# Antibody variants against ribosomal protein uS11

The target is small ribosomal subunit protein uS11 from Mesomycoplasma hyopneumoniae.

Target sequence: MATNVKKVKKLRPKNVTVGIAHIHSSHQNTIISFTDKQGNVISWASSGSVGFKGTKKKTAYAATLATAAAAQKAREHGIREVIVELKGTGQGKEAARKQIITSGLNILLTKDVTPVPHNGTRPPRKWFKRQEKR

Starting antibody Fv, with VH and VL each numbered sequentially: VH: QVQLVQSGAEVKKPGSSVKVSCKASGYTFTSYVMSWVRQAPGQGLEWIGGISPQYDSTNYNAKFQGRVTITVDKSTTTAYMELSSLRSEDTAVYFCARVKKKVELFDLAVWGQGTTVTVSS VL: DIQMTQSPSSLSASVGDRVTITCKASQSIENRLAWYQQKPGKAPKFLIYAADKLYSGVPDRFSGSGSGTDFTLTISSLQPEDFATYFCQQNFGTSATFGQGTKLEIK

Here is the predicted structure of the unmutated complex.
Amino acid sequence: MATNVKKVKKLRPKNVTVGIAHIHSSHQNTIISFTDKQGNVISWASSGSVGFKGTKKKTAYAATLATAAAAQKAREHGIREVIVELKGTGQGKEAARKQIITSGLNILLTKDVTPVPHNGTRPPRKWFKRQEKR
Amino acid sequence: QVQLVQSGAEVKKPGSSVKVSCKASGYTFTSYVMSWVRQAPGQGLEWIGGISPQYDSTNYNAKFQGRVTITVDKSTTTAYMELSSLRSEDTAVYFCARVKKKVELFDLAVWGQGTTVTVSS
Amino acid sequence: DIQMTQSPSSLSASVGDRVTITCKASQSIENRLAWYQQKPGKAPKFLIYAADKLYSGVPDRFSGSGSGTDFTLTISSLQPEDFATYFCQQNFGTSATFGQGTKLEIK
Repeated sequence: MATNVKKVKKLRPKNVTVGIAHIHSSHQNTIISFTDKQGNVISWASSGSVGFKGTKKKTAYAATLATAAAAQKAREHGIREVIVELKGTGQGKEAARKQIITSGLNILLTKDVTPVPHNGTRPPRKWFKRQEKR
Repeated sequence: QVQLVQSGAEVKKPGSSVKVSCKASGYTFTSYVMSWVRQAPGQGLEWIGGISPQYDSTNYNAKFQGRVTITVDKSTTTAYMELSSLRSEDTAVYFCARVKKKVELFDLAVWGQGTTVTVSS
Repeated sequence: DIQMTQSPSSLSASVGDRVTITCKASQSIENRLAWYQQKPGKAPKFLIYAADKLYSGVPDRFSGSGSGTDFTLTISSLQPEDFATYFCQQNFGTSATFGQGTKLEIK
């Protein structure tokens, strides 16, 4: 009865068990953020924020360290499972995804939301040329 | 309707600390990242750091790491930025700014009016 | 560590002119660029996000373009209220890095 008060007090504020991991990676940088299902940011980090300097061993390794830091904070808020949203073409994208698992989080689903490059601001040129050939 | 109202101007001596407040209204305070940005006289904008109020999660510009503390009081929907070991170079207008939408970190759509901090002997 | 460089640092123009301001990133930031307007003594005003999308309430004489490292803000027909300082800002790196600003003055 009374002994539960200590643990309960330390667990307030709100606990969150399922979150969303937002990973955006370029060839030179990776930014990772964790949110709850309502989109409230729990934690974020980037490859630069983990203190790497000099000729970086790889954005992938820096991405791993950044992801570990953000994931640890997410776990401290109760996150155990995540939906992963990947964006970008850098090697840090996959390194970050793998680090989520190593950090003790279950991945429920992985989505790659990387925008597909377009040839212009109008419908694809193939569509326009097809109409002309008829 | 969305408003950020900051505390008044401050004059400080070198070596002291300053704590600027930013009272938010018109939206769900805990859902949006809040940043602090400063502008020295005649200079550009410099990001200091940000906080997610729901989780008290902070990130700081490395330049200020160790001297800055960003906090919130959820009950009064107020954010605070405290900068310690002040120098004359810290003389600036300090702004709070809120992101455009949830999940975003840096699109600063709503700004407070600014707080002038002057550091002089 | 992404640096943003604006040009020109200042510009004189007349009402009705078409004005362009450029912003260059030290590395690719894709379309993760915002533009702000600031008048003396006021807070910055958010204009454009994602390089080319106008924020709510911004007049359509403002437009943005570019991707990667090279970005442009254009005012198609300058109005008296447009004389201000303009800042670009990247939102892809570890912190929100701003350009040094471009001051637009009346000729």

All structures and binding outcomes here are computer predictions rather than measurements.

## Candidate 1

Together, VH Val99Asp, VL Phe92Leu and VL Thr94Gly are predicted to diminish binding greatly relative to the starting design. Originally, VL Phe92 rests against target His24 and Ser26, and VL Thr94 against target Ser46, while VH Val99 makes no lasting contact. The candidate cannot be placed reliably on the target, so contacts do not reveal which replacement is responsible.

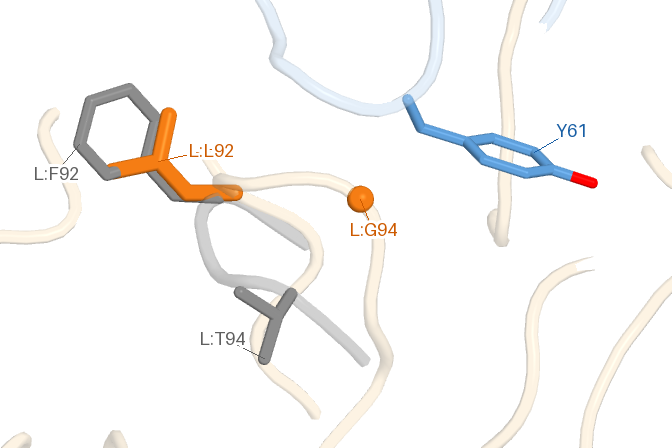
VL Phe92Leu and Thr94Gly are shown with target Tyr61, binders superimposed, with old side chains gray, new ones orange and target residues blue. The close-ups each come from a single predicted structure, whose polar contacts are dashed; the text follows the consensus of the predictions, so the two can differ.

## Candidate 2

VH Phe106His with VL Phe92Met gives a poorer predicted binder. The methionine keeps target His24 but loses Ser26 and the backbone hydrogen bond to Asn29. VH His106 gives up a faint contact with target Trp44, from which VH Val33 also separates. Loosening on both chains may account for the decline.

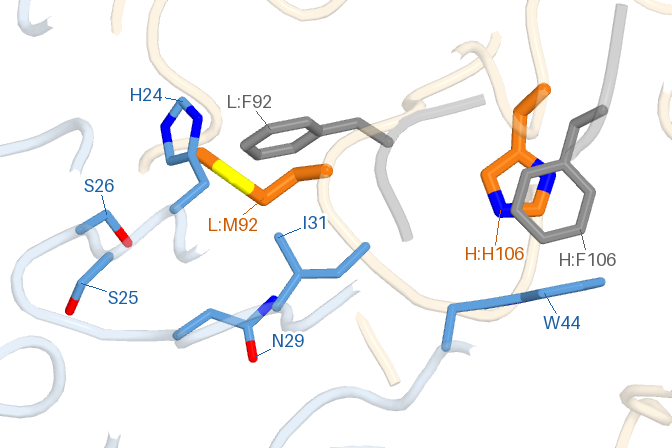
VL Phe92Met and VH Phe106His appear with target His24, Ser26, Asn29 and Trp44.

## Candidate 3

The combination of VH Gly50Leu, Ser52Lys and Tyr55Trp is predicted to be severely damaging. In the running best, VH Ser52 hydrogen-bonds to the backbone of target Val41, and VH Tyr55 to target Asp36. The candidate docks differently, with these positions facing target Arg75 and the stretch from Thr102 to Gly104. The enlarged CDR-H2 loop probably no longer fits its original site.

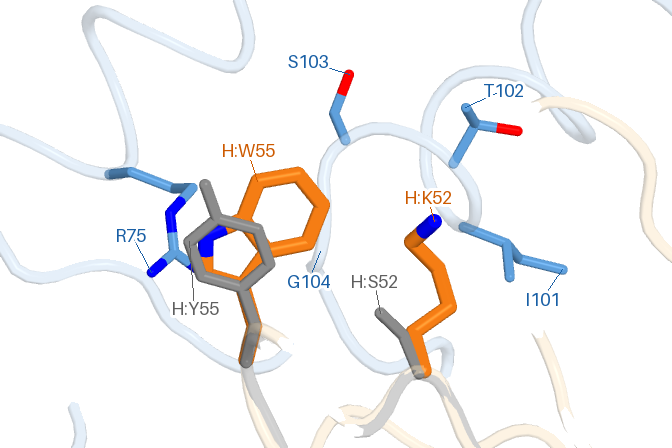
VH Tyr55Trp and Ser52Lys are shown, binders superimposed, with target Arg75 and Ile101 to Gly104.

## Candidate 4

Pairing VH Ser57Leu with VL Arg32Thr yields a far poorer predicted binder. VH Ser57 normally hydrogen-bonds to the backbone of target Ile42, and VL Arg32 to target His24. Leucine has no hydroxyl and threonine lacks arginine's reach, so both bonds may be forfeited, although no dependable structure emerges to confirm this.

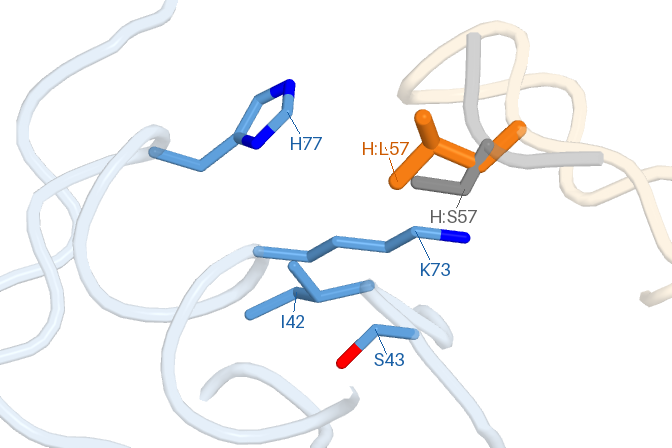
VH Ser57Leu is drawn with target Ile42, Ser43, Lys73 and His77.

## Candidate 5

With VH Ser57Thr, VH Leu105Ile and VL Phe92Met, the antibody is probably a poorer predicted binder. VH Thr57 preserves the bond to target Ile42, and VL Met92 the bond to target Asn29. VH Leu105, however, spans target Ile31, Val41 and Trp44, whereas isoleucine reaches only Trp44. Branching nearer the backbone may suit this hydrophobic patch less well.

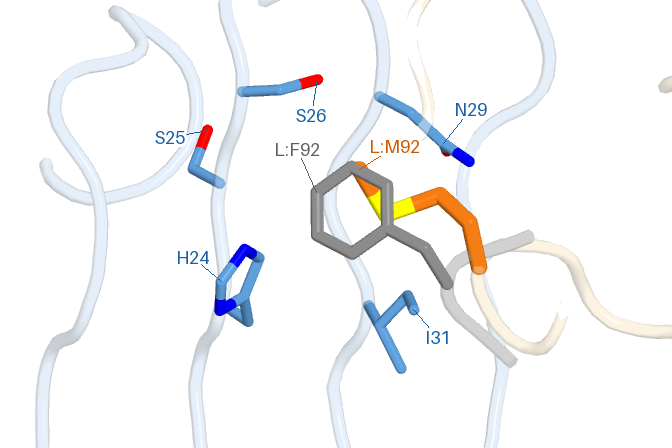
VL Phe92Met appears with target His24, Ser26, Asn29 and Ile31.

## Candidate 6

VH Val33Ile, VH Val103Thr and VL Asn31Asp are jointly predicted to boost binding, and all three pass into the new running best. VL Asn31 has no stable partner, but aspartate forms a salt bridge with target Lys87. VH Ile33 stays against target Val41 and Trp44, while VH Thr103 keeps contact with target Gly39 without the earlier backbone hydrogen bond. Charge pairing is a plausible contributor, though its effect is not isolated.

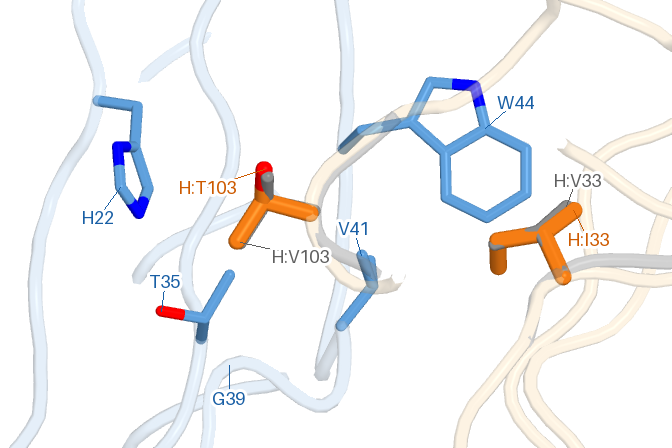
VH Val103Thr and Val33Ile are shown with target Gly39, Val41 and Trp44.

## Candidate 7

Introducing VH Ser57Thr, VL Phe92Met and VL Thr94Ala makes a slightly better predicted binder, which becomes the running best. VH Thr57 retains the hydrogen bond to the backbone of target Ile42 and adds packing there, presumably through its methyl group. VL Met92 covers a little less of the target than phenylalanine. VL Ala94 sits against target Ser46, surrendering threonine's hydroxyl bonds to Ser46 and Ser49, which therefore seem dispensable. Two of these replacements also occur in candidate 5, casting suspicion on VH Leu105Ile there, although the backgrounds differ.

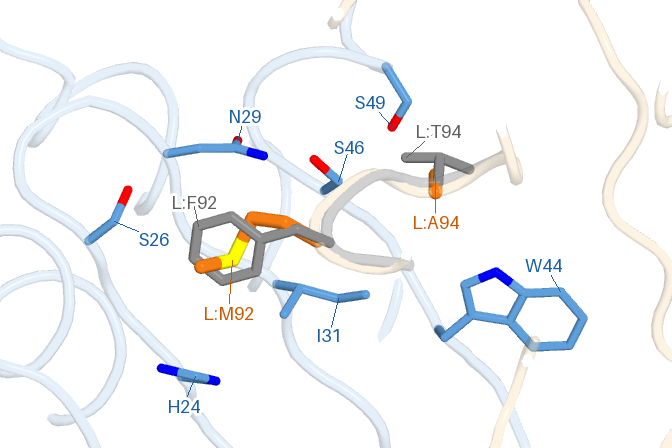
VL Phe92Met and Thr94Ala are drawn with target His24, Asn29, Ser46 and Ser49.

## Candidate 8

VH Ser52Tyr, VL Arg32Tyr and VL Met92His together are predicted to diminish binding sharply. The outgoing residues hydrogen-bond to target Val41, His24 and Asn29, respectively. Rigid rings may be hard to accommodate in place of small or flexible side chains, but the candidate has no trustworthy docked structure in which to check.

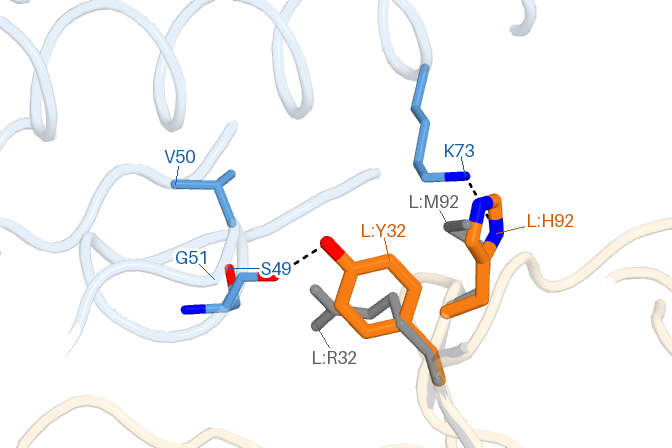
VL Met92His and Arg32Tyr appear, binders superimposed, with target Ser49, Val50, Gly51 and Lys73.

## Candidate 9

The set VH Gln54Gly, VH Phe106Asn and VL Met92Phe is predicted to be tolerated, leaving the running best in place. The VH replacements remove packing against target Asn40 and Trp44, and the VL Asp31 salt bridge disappears. Meanwhile VL Phe92 reaches target Ile31, and VH Tyr55 engages target Leu11 and Arg12. Gains may offset losses, or the lost contacts may matter little.

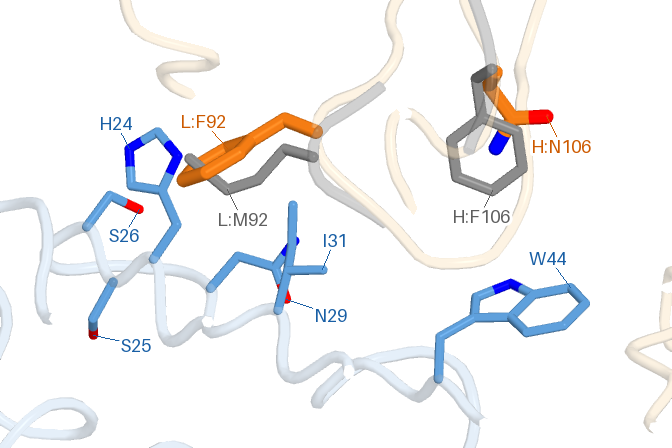
VL Met92Phe and VH Phe106Asn are shown with target His24, Asn29, Ile31 and Trp44.

## Candidate 10

VH Lys102His plus VH Leu105Val is predicted to be damaging. VH His102 makes firmer contacts than lysine, including a hydrogen bond to the backbone of target Gln38. The shorter VH Val105 holds target Val41 and Trp44 but falls short of Ile31 and Ser33. As in candidate 5, incomplete coverage of this patch is a likely cost.

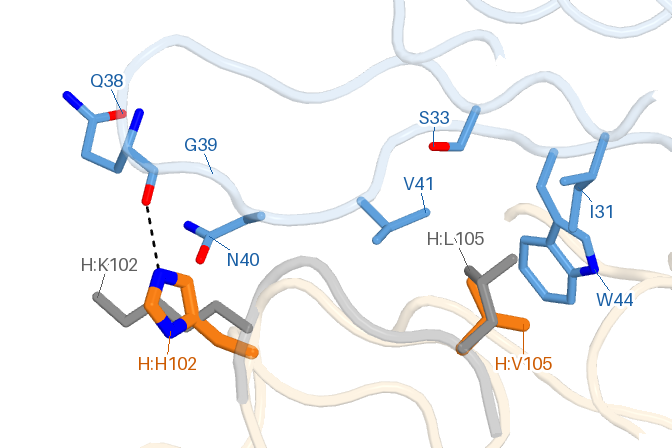
VH Leu105Val and Lys102His appear with target Ile31, Ser33, Gln38, Val41 and Trp44.

## Candidate 11

Combining VH Leu105Trp and VL Arg32Asn produces a much poorer predicted binder. The tryptophan meets target Ile31, Ser33 and Trp44 but misses Val41, and the asparagine abandons target His24. The antibody also shifts on the target. Excess bulk, the missing arginine hydrogen bond or both could be responsible.

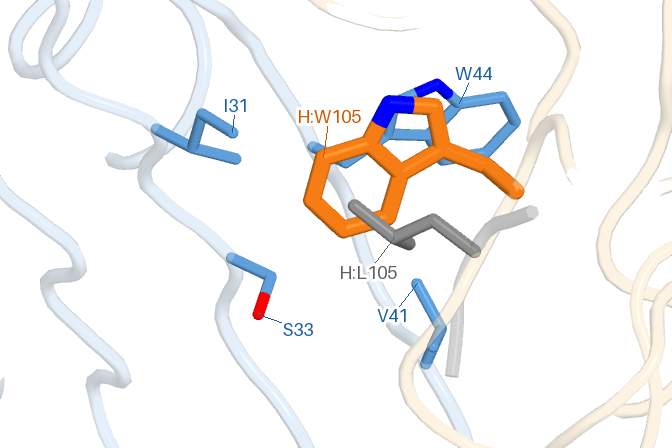
VH Leu105Trp is drawn with target Ile31, Ser33, Val41 and Trp44.

## Candidate 12

VH Tyr55Ser, VH Lys102Tyr and VL Glu30Leu are predicted to be highly damaging as a group. VH Tyr55 ordinarily hydrogen-bonds to target Asp36 while lying against Val41, Ile42 and His77, a span that serine is unlikely to cover. Leucine likewise cannot offer the polar side chain of VL Glu30, which bonds to target His24. These explanations remain tentative because no reliable complex is obtained.

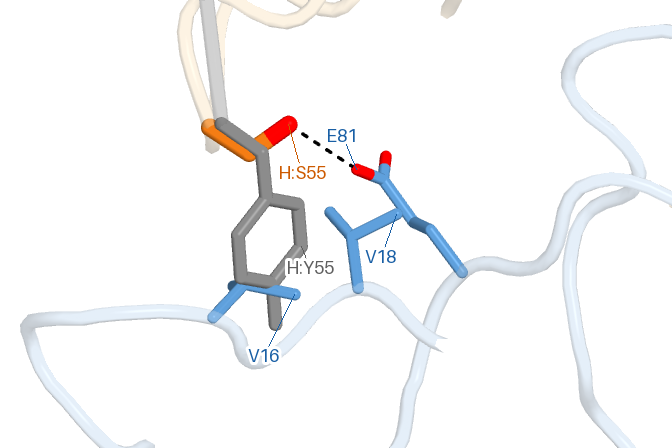
VH Tyr55Ser is shown, binders superimposed, with target Val16, Val18 and Glu81.

## Candidate 13

After VL Glu30Ser, Met92Leu and Ala94Gly, predicted binding is essentially unchanged, and none is carried forward. VL Leu92 still lies against target His24, Ser26 and Asn29, while VL Ser30 and Gly94 only graze the surface. New hydrogen bonds from VL Gln27 to target Asn29 and from VL Gly93 to target Ser46 may compensate. Tolerance of VL Leu92 and Gly94 here hints that VH Val99Asp is the liability in candidate 1.

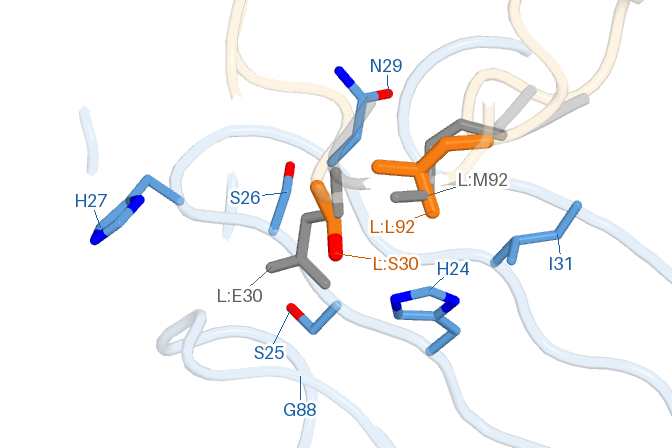
VL Met92Leu and Glu30Ser appear with target His24, Ser26 and Asn29.

## Candidate 14

VL Ser28Gln, Glu30Tyr and Met92Phe are predicted to be neutral overall, so the running best stands. Both new rings lie along target His24 to Ser26, and VL Tyr30 hydrogen-bonds to the backbone of target Ser25 and Thr89. The backbone bonds from VL Ser28 to target Ser26 and Gln28 are lost, as is the salt bridge to target Lys87. This edge appears to accept aromatic bulk without net benefit.

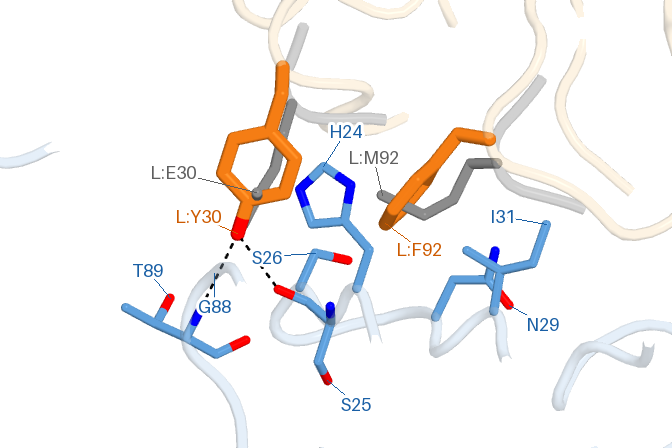
VL Met92Phe and Glu30Tyr are drawn with target His24, Ser25, Ser26 and Thr89.

## Candidate 15

An antibody bearing VH Thr57Trp, VL Gln27Ser and VL Ala94Tyr is a poorer predicted binder. VH Trp57 leaves target Ile42 for Ser43, Trp44, Ala69 and Lys73. VL Tyr94 meets target Gly48 instead of Ser46, while VL Ser27 stays beside target Gln28. The large rings may drive the accompanying shift of the antibody, in which VH Leu105 loses target Ile31.

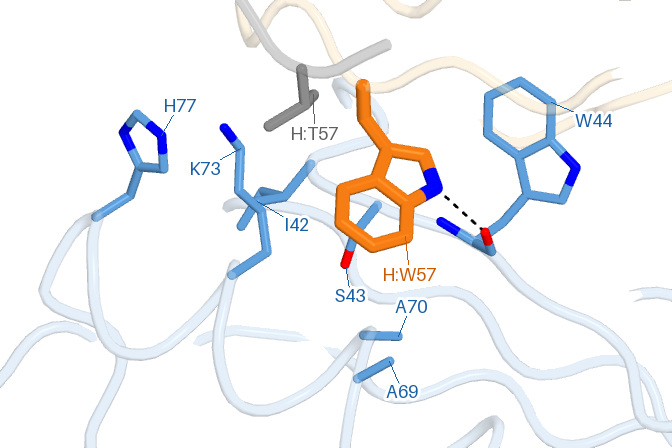
VH Thr57Trp is shown with target Ile42, Ser43, Trp44, Ala69 and Lys73.

## Candidate 16

VH Ser31Lys, Thr57Phe and Phe106Ile are predicted to diminish binding substantially, leaving the candidate far below the running best. VH Lys31 loses serine's hydrogen bond to target Asn40, VH Phe57 loses the bond to target Ile42, and VH Ile106 parts from target Trp44. The antibody again shifts, consistent with a poor fit for aromatic side chains at VH position 57.

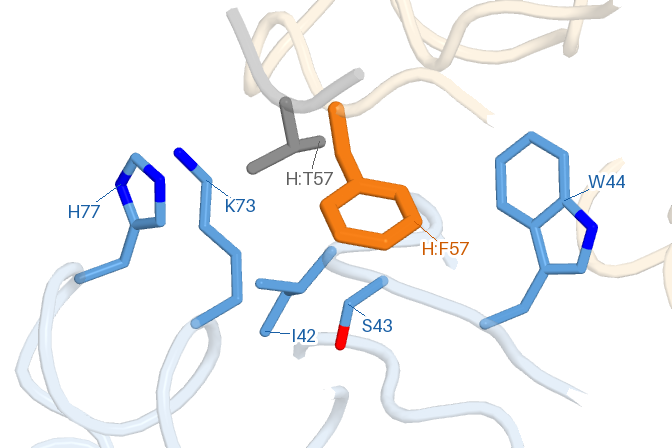
VH Thr57Phe appears with target Ile42, Ser43, Trp44 and Lys73.

## Candidate 17

The replacements VH Gln54Gly, VH Phe106Leu and VL Tyr55His are predicted to be tolerated, with no gain, and are not retained. Neither residue at VL position 55 steadily touches the target. The VH replacements drop their contacts with target Asn40 and Trp44, as in candidate 9, strengthening the inference that these particular contacts are secondary.

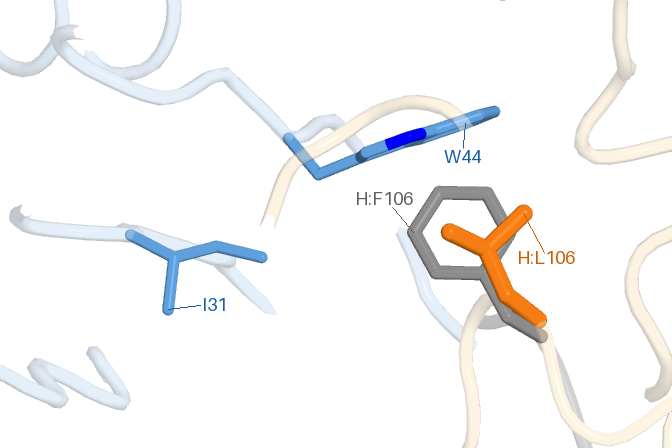
VH Phe106Leu is drawn with target Ile31 and Trp44.

## Candidate 18

VH Leu105Arg, VL Ser28Thr and VL Gly93Leu make a far poorer predicted binder. VH Arg105 leaves the hydrophobic patch and lies near target Lys87, where like charges should repel. VL Leu93 presses against target Asn29, VL Thr28 lacks serine's backbone bonds, and the antibody is displaced. Putting a charge at a nonpolar anchor is a plausible cause, though crowding by the new leucine may contribute.

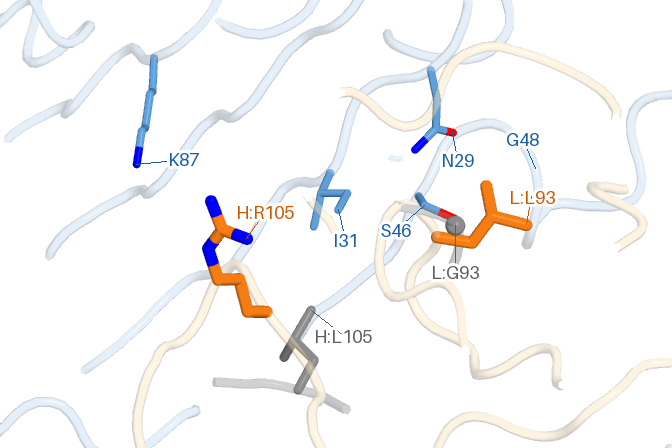
VH Leu105Arg and VL Gly93Leu appear, binders superimposed, with target Asn29, Ile31 and Lys87.

## Candidate 19

VL Glu30Asp with VL Gly93Ser is predicted to be slightly advantageous, and both join the running best. VL Asp30 keeps the hydrogen bond to target His24 and the contact with Ser26. VL Ser93, like glycine, only brushes target Asn29, Ile31 and Ser46. Neighbouring VL Met92 gains target Ser25, but the contacts otherwise do little to explain the improvement.

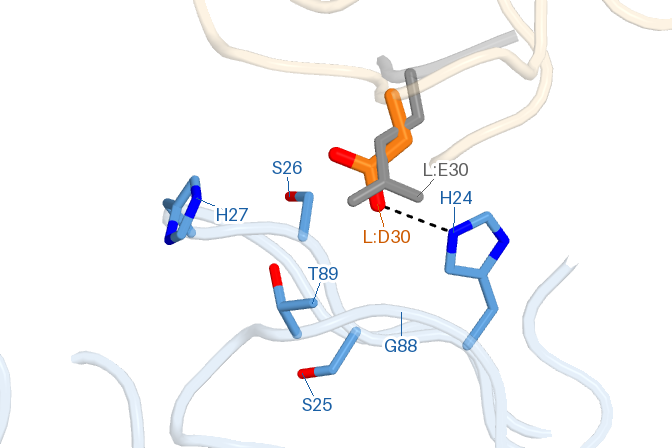
VL Glu30Asp is shown with target His24, Ser25 and Ser26.

## The overall best and what the predictions favor

Candidate 19 is the overall best and a far better predicted binder than the start. It carries VH Val33Ile, Ser57Thr and Val103Thr, with VL Glu30Asp, Asn31Asp, Phe92Met, Gly93Ser and Thr94Ala.

Final sequence: VH: QVQLVQSGAEVKKPGSSVKVSCKASGYTFTSYIMSWVRQAPGQGLEWIGGISPQYDTTNYNAKFQGRVTITVDKSTTTAYMELSSLRSEDTAVYFCARVKKKTELFDLAVWGQGTTVTVSS VL: DIQMTQSPSSLSASVGDRVTITCKASQSIDDRLAWYQQKPGKAPKFLIYAADKLYSGVPDRFSGSGSGTDFTLTISSLQPEDFATYFCQQNMSASATFGQGTKLEIK

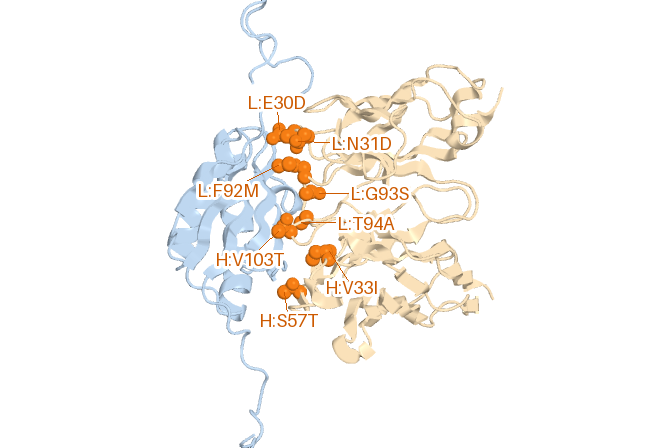
The whole final complex shows the target in pale blue, the binder in pale orange and side chains differing from the start as orange spheres.

Because replacements always come in groups, preferences at single positions are inferences. On the target strands bearing Ile31, Val41 and Trp44, the predictions favor fitted aliphatic side chains: leucine at VH 105, supported by isoleucine at VH 33. Alongside, they favor small hydroxyl residues at VH 52 and 57 to bond with the target backbone, and tyrosine at VH 55 to combine packing with a bond to target Asp36.

Around target His24, they favor arginine at VL 32 and a hydrophobic residue such as methionine at VL 92, with small residues at VL 93 and 94. Aspartates at VL 30 and 31 accompany predicted gains, although the salt bridge to target Lys87 can be lost without net penalty. VH 54, VH 106 and VL 30 allow some variety.

The predictions argue against bulk at VH 52 and 57, against changing the shape or charge of VH Leu105, and against giving up VH Tyr55 or VL Arg32.